# Fitting a helical minibinder to a NifX-family protein

A tyrosine on the target's last helix sat at one end of a stripe of isoleucine, methionine and leucine side chains. The target was a predicted Fe-Mo cluster-binding protein of the NifX family, from Bacillota, and a 72-residue minibinder laid two helices along that stripe.

Target sequence: MSYKIAVASTDGKVVNQHFGKADQFYIIEVDDESKYELVELRKLPPVCQGGDHDDDAIKRNVKSLSDCQYVLVSRIGQRAENELEGHGISVYIIPDIIEDALNKLISYVEINNMINNLAK

Starting binder: NNLSPEEKKELFEELREIVEYAKENQAYKDSETRKRLKERVTKLTAKMLVLLGDKYGDEILELYEKFMKEIN

The two are predicted to dock like this:
Amino acid sequence: MSYKIAVASTDGKVVNQHFGKADQFYIIEVDDESKYELVELRKLPPVCQGGDHDDDAIKRNVKSLSDCQYVLVSRIGQRAENELEGHGISVYIIPDIIEDALNKLISYVEINNMINNLAK
Amino acid sequence: NNLSPEEKKELFEELREIVEYAKENQAYKDSETRKRLKERVTKLTAKMLVLLGDKYGDEILELYEKFMKEIN
């Protein structure tokens, strides 16, 4: 079963964006053999805008990423992290070169799958 | 010979906690935290091999090797 990772990046090279400041996400699809490819550059309005009702902006952007199982960011606030987790979207904070951050994220996904299989 | 379902659940919940802690500490890159994680994982792996190794030994060692590679 394939899955998608939304990567917060300004340049497609480094995981360099705070979730709330990101206005674009690189959507990476990972196949059953843990090979990955870029499938979309998705533009979203930033969550961090002045004024009230940041919760509504968080919910809107989280909904726009609902096809993804993972989000890869350099930083994230607790409210946004809680909203993502409540939608079944797991957050990874790995501010690194995207290739290295993806490999680390994918390794943790595999480790968790192995644990779940052993726990059955 | 058999762990109860509850004992097995507790064993794997401890492992999940260690993995989650390692994930959360990637941003800090703290060498002392890494050393403590390695010690915890090694001790837990030894316990798992004693309790489950006859049936799941190969899988437990594979998991250990993969996790140790990741936190190095």

Every structure and outcome here was computed, so the rankings describe predicted interface quality and rest on no experiment. Each mutant was made from, and compared with, the working design, meaning the best binder up to that point.

Mutant 1. E70A shortened a glutamate on the binder's second helix that lay against target Lys104, Ser107 and Tyr108 and hydrogen-bonded to Ser107. The mutant ranked far worse. It could not be placed reliably on the target, so any explanation is tentative, but alanine may have been too small to cover this patch.

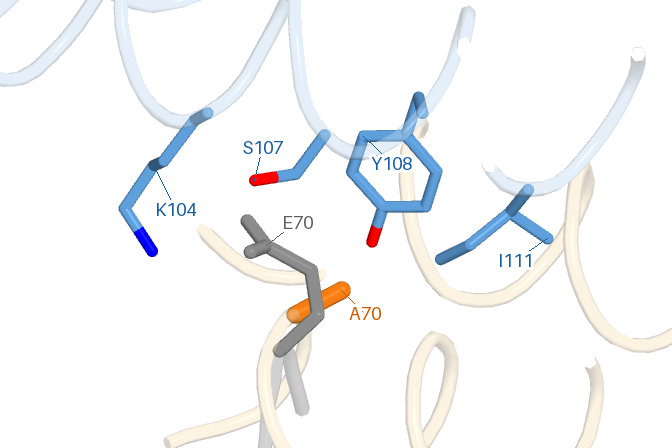
E70A overlaid on the earlier pose near Lys104, Ser107 and Tyr108, with the old side chain gray, the new one orange and target residues blue. Throughout, dashed lines are the polar contacts of just the one model drawn; some don't hold up in repeat predictions, and the text doesn't count them.

Mutant 2. K23F replaced a first-helix lysine that touched target Tyr92 and Tyr108 and hydrogen-bonded to the backbone of Val91. The calculation strongly favored it, and it became the working design. Phe23 gave up the hydrogen bond but kept both tyrosines and reached Lys104 and Leu105. Binder Phe12, Glu20 and Glu24 also gained contact with target Ile115, Tyr108 and Tyr92, respectively. A nonpolar ring probably suited this tyrosine-lined space between strand and helix better than a flexible, charged chain.

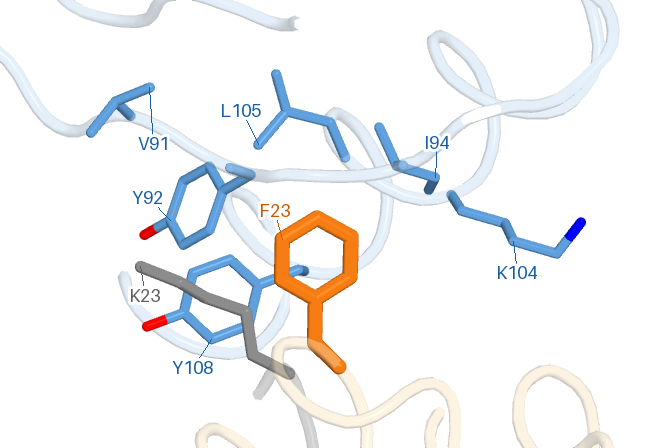
K23F among target Val91, Tyr92, Lys104, Leu105 and Tyr108.

Mutant 3. E20N put a shorter, neutral amide in place of a first-helix glutamate resting on target Tyr108. Predicted affinity was essentially unchanged, and Glu20 stayed. Asn20 kept the contact and added a hydrogen bond to the tyrosine, perhaps only replacing one that water would otherwise supply.

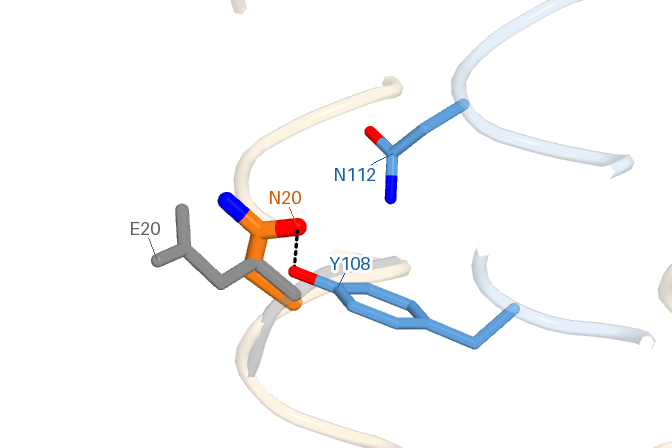
E20N beside target Tyr108 and Asn112.

Mutant 4. F23I exchanged the ring touching target Tyr92, Lys104, Leu105 and Tyr108 for a branched aliphatic side chain. It was inferior by the score. Ile23 lost Lys104, while binder Glu20 shifted from Tyr108 to Tyr92 and binder Ala22 met Tyr108. The smaller side chain apparently filled the space less well.

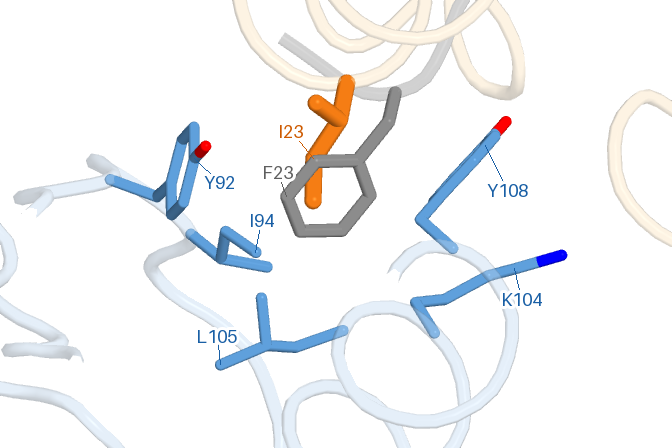
F23I with target Tyr92, Lys104, Leu105 and Tyr108.

Mutant 5. F12W enlarged a first-helix ring lying on target Ile115, Leu118 and Ala119, while E62D shortened a second-helix glutamate touching Met114. The pair was predicted to impair binding. Trp12 kept the same partners, but Asp62 only grazed Met114, and binder Lys8 lost its contact with Ala119 and its hydrogen bonds to the target's terminal backbone. Either the bulkier ring or the shorter acid could have been responsible.

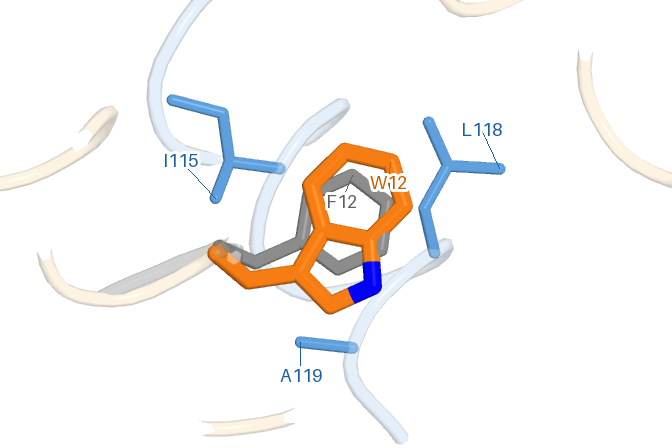
F12W next to target Ile115, Leu118 and Ala119.

Mutant 6. F23L placed leucine where phenylalanine met target Tyr92, Lys104, Leu105 and Tyr108. Predicted affinity fell. Leu23 reached all the same residues, so the contacts alone did not explain the drop, although a flat ring may have fitted them more closely.

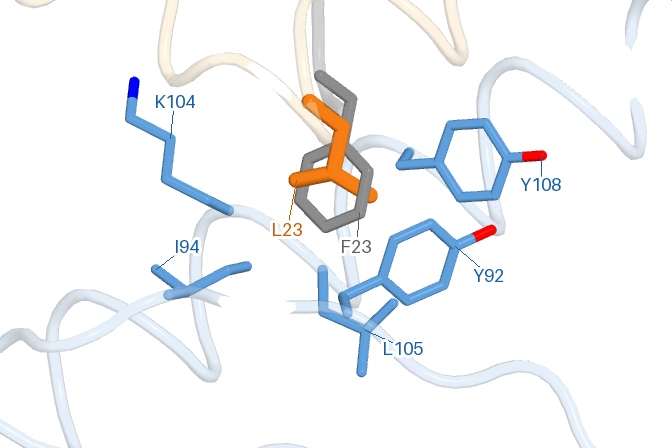
F23L amid target Tyr92, Lys104, Leu105 and Tyr108.

Mutant 7. F23Y added a hydroxyl to that same ring between target Tyr92 and the last helix. The calculation disfavored it. Tyr23 touched Tyr108 and Ile111 but left Tyr92, Lys104 and Leu105. Neighboring binder residues lost contacts too, and binder Lys29 came close to the like-charged target Lys104. The site probably could not accommodate the polar tip, forcing the ring elsewhere.

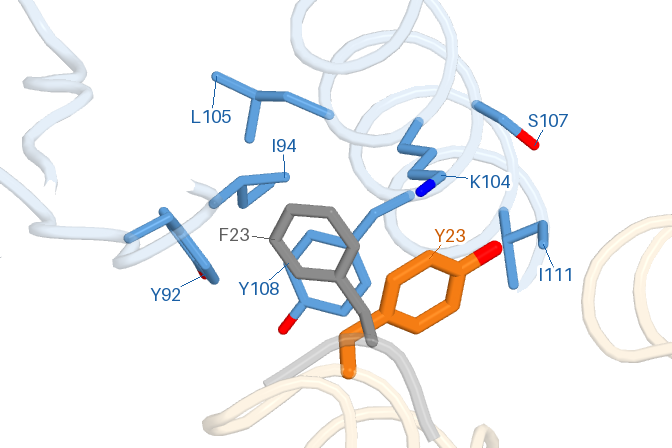
F23Y with target Tyr92, Lys104, Leu105, Tyr108 and Ile111.

Mutant 8. R16P and E59W changed both helices. On the first, Arg16 had hydrogen-bonded to target Asn112 and Asn116 and leaned on Ile115; on the second, Glu59 had touched Leu118. This mutant was far inferior by the score, and no trustworthy bound arrangement emerged. Proline disrupts helices and was the natural suspect, but crowding by tryptophan could not be excluded.

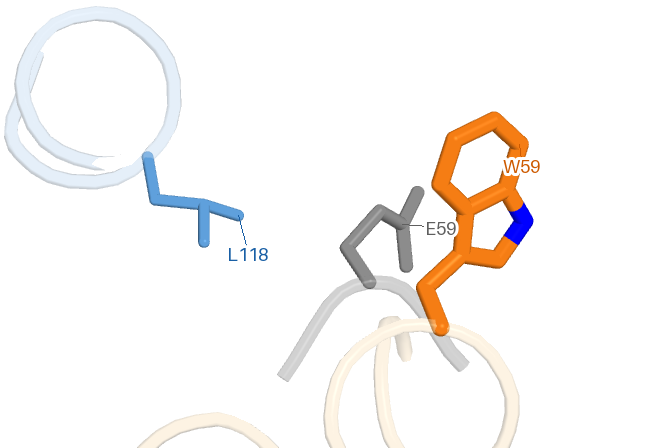
E59W overlaid on the earlier pose beside target Leu118.

Mutant 9. K9R and L15F altered the first helix, where Lys9 scarcely reached target Ala119 and Leu15 rested on Ile115. Predicted affinity rose, and both mutations entered the working design. Arg9 made fuller contact with Ala119, and Phe15 stayed on Ile115. Binder Phe12 left Ile115, while Phe23 gained target Ile94. The larger side chains may have made a snugger fit, though neither was tested alone.

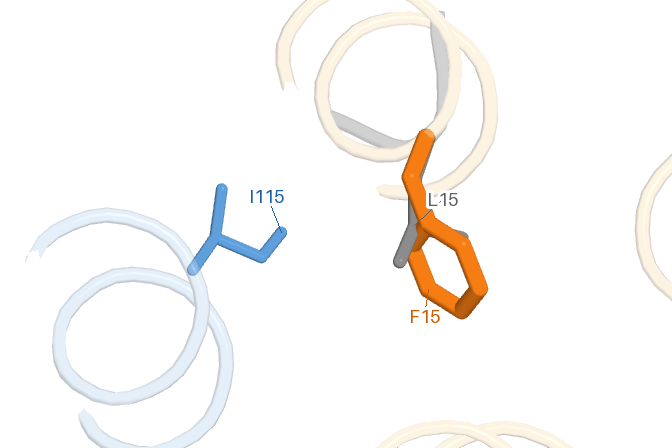
L15F against target Ile115.

Mutant 10. E20N was tried in this new background, where Glu20 still touched target Tyr108. The ranking held about level, and the mutation was not kept. Asn20 hydrogen-bonded to Tyr108 and binder Glu70 gained interactions with target Lys104, including a salt bridge, but binder Glu24 lost Tyr92. Gains and losses may have canceled.

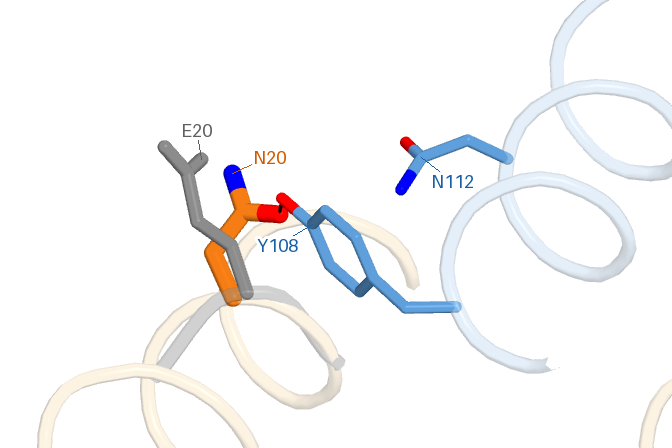
E20N near target Tyr108 and Asn112.

Mutant 11. L63F enlarged a second-helix leucine nestled against target Met114, Ile115 and Leu118. It was strongly disfavored by the calculation, which found no dependable placement for the binder. Leucine plausibly filled this part of the stripe already, leaving no room for a rigid ring.

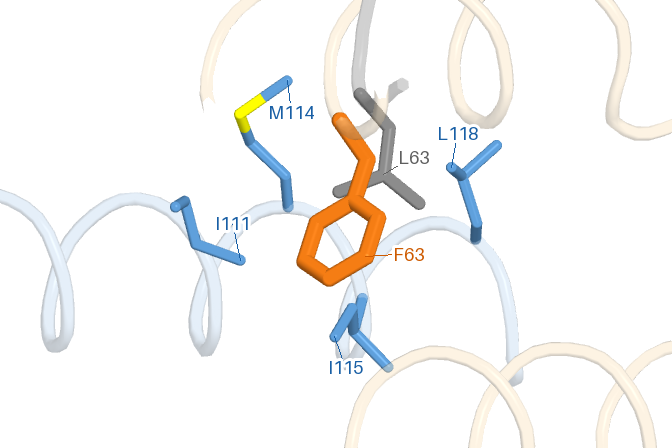
L63F overlaid on the earlier pose with target Ile111, Met114, Ile115 and Leu118.

Mutant 12. R16M replaced the arginine that bonded to target Asn112 and Asn116 and lay across Ile115. The mutant ranked worse. Met16 touched Tyr108, Asn112 and Ile115 but made neither hydrogen bond, and a new salt bridge from binder Glu70 to target Lys104 did not compensate. The asparagines seemed to need a polar partner.

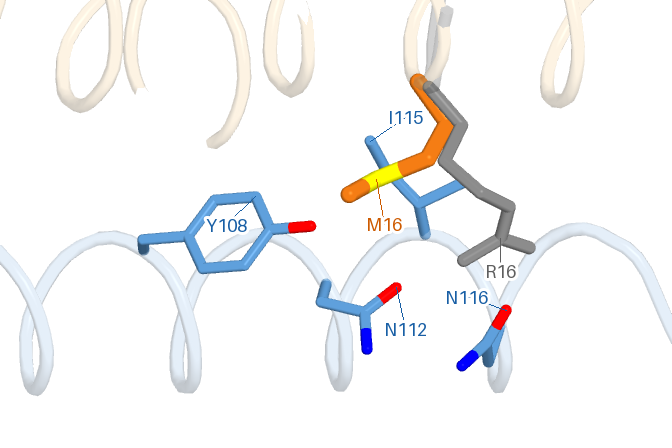
R16M facing target Tyr108, Asn112, Ile115 and Asn116.

Mutant 13. E70I made a nonpolar residue of the glutamate that now touched and hydrogen-bonded to target Ser107. It was predicted to improve binding and was carried forward. Ile70 lay against Ser107 and Tyr108, with a backbone hydrogen bond to Lys104. Binder Glu24 also bonded to Tyr108, and Leu63 reached target Ile111. Together with the alanine result, from an earlier background, this suggested that bulk mattered more here than charge.

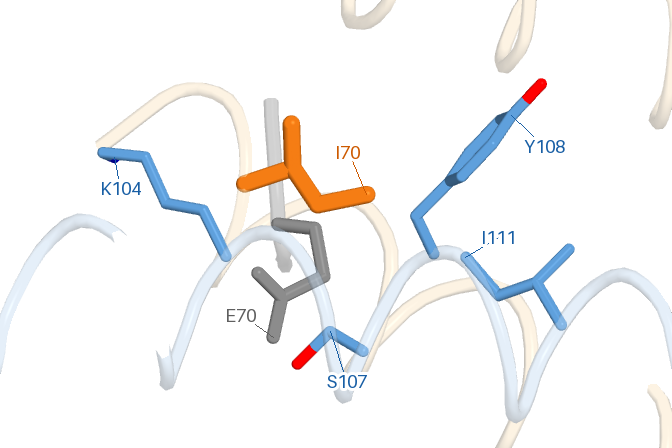
E70I alongside target Lys104, Ser107, Tyr108 and Ile111.

Mutant 14. K66S trimmed a second-helix lysine that ran along target Glu110, Ile111 and Met114 and formed a salt bridge with Glu110. The calculation had no clear preference, so Lys66 remained. Ser66 touched only Ile111. The salt bridge evidently added little, as is common for charge pairs exposed to water.

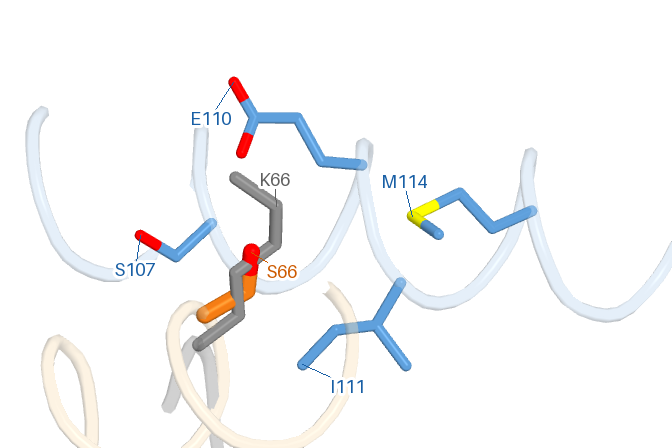
K66S opposite target Glu110, Ile111 and Met114.

Mutant 15. F12I removed the first-helix ring covering target Leu118 and Ala119. Predicted affinity fell sharply. Ile12 kept both partners and binder Ile70 gained Ile111, but binder Arg16 lost its hydrogen bond to Asn112 and Glu24 came off Tyr108. The local contacts did not explain so large a drop; the ring may have helped seat the whole helix.

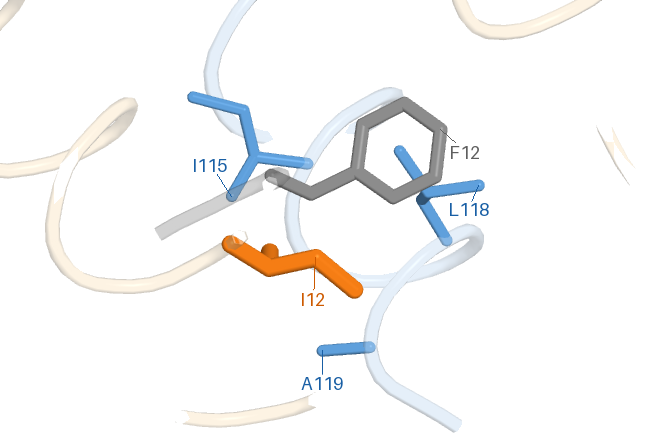
F12I by target Ile115, Leu118 and Ala119.

Mutant 16. V19F and Q26W added rings at a first-helix valine touching target Tyr108 and Ile111 and a loop glutamine touching Ile94. The pair ranked far worse. Phe19 kept the valine's partners, while Trp26 moved to Lys104. Binder Phe15 lost Ile115, and Glu24 lost Tyr108. Extra bulk may have pried the helix away, though the two mutations' effects could not be separated.

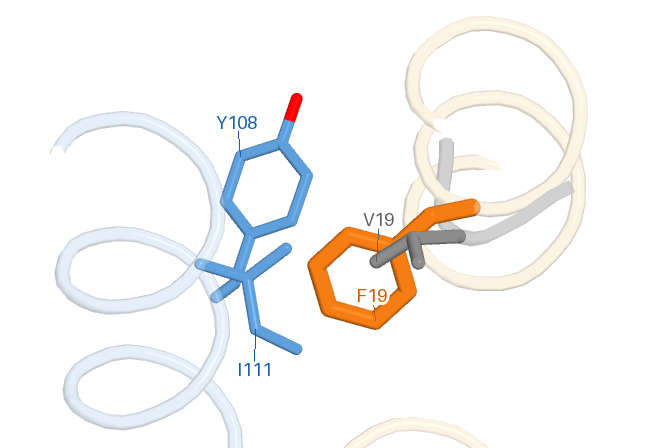
V19F against target Tyr108 and Ile111.

The best design overall was mutant 13, which carried K9R, L15F, K23F and E70I. It ranked far better than the start, and its interface was predicted with confidence.

Final binder: NNLSPEEKRELFEEFREIVEYAFENQAYKDSETRKRLKERVTKLTAKMLVLLGDKYGDEILELYEKFMKIIN

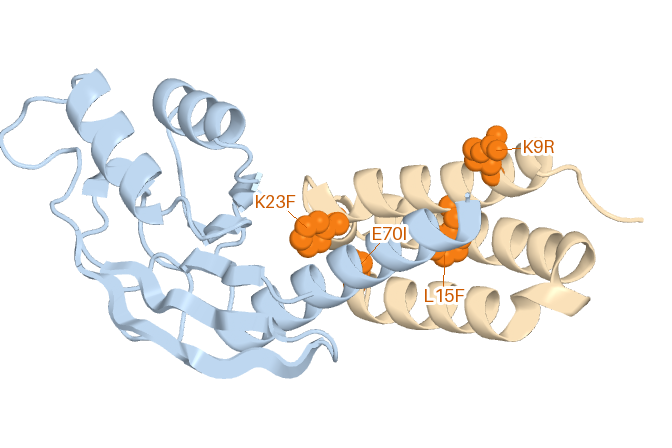
The final complex, with the target pale blue, the binder pale orange and side chains that differ from the start as orange spheres.

For this target, the predictions favored a nonpolar face with carefully sized side chains. Binder position 23, between target Tyr92 and Tyr108, preferred phenylalanine to lysine, isoleucine, leucine or tyrosine. At the stripe's other end, position 12 strongly preferred phenylalanine to isoleucine. Between them, leucine suited position 63, and isoleucine suited position 70 beside target Ser107 and Tyr108. Arg9 and Phe15 were favored as a pair.

Among the binder's polar contacts, the predictions supported keeping Arg16 opposite target Asn112 and Asn116, but were indifferent to the Lys66 salt bridge and to an extra hydrogen bond from position 20. They argued against alanine at 70 and phenylalanine at 63, and against the pairs F12W with E62D, R16P with E59W, and V19F with Q26W. An aromatic ring appeared to help only where the target had room for its shape.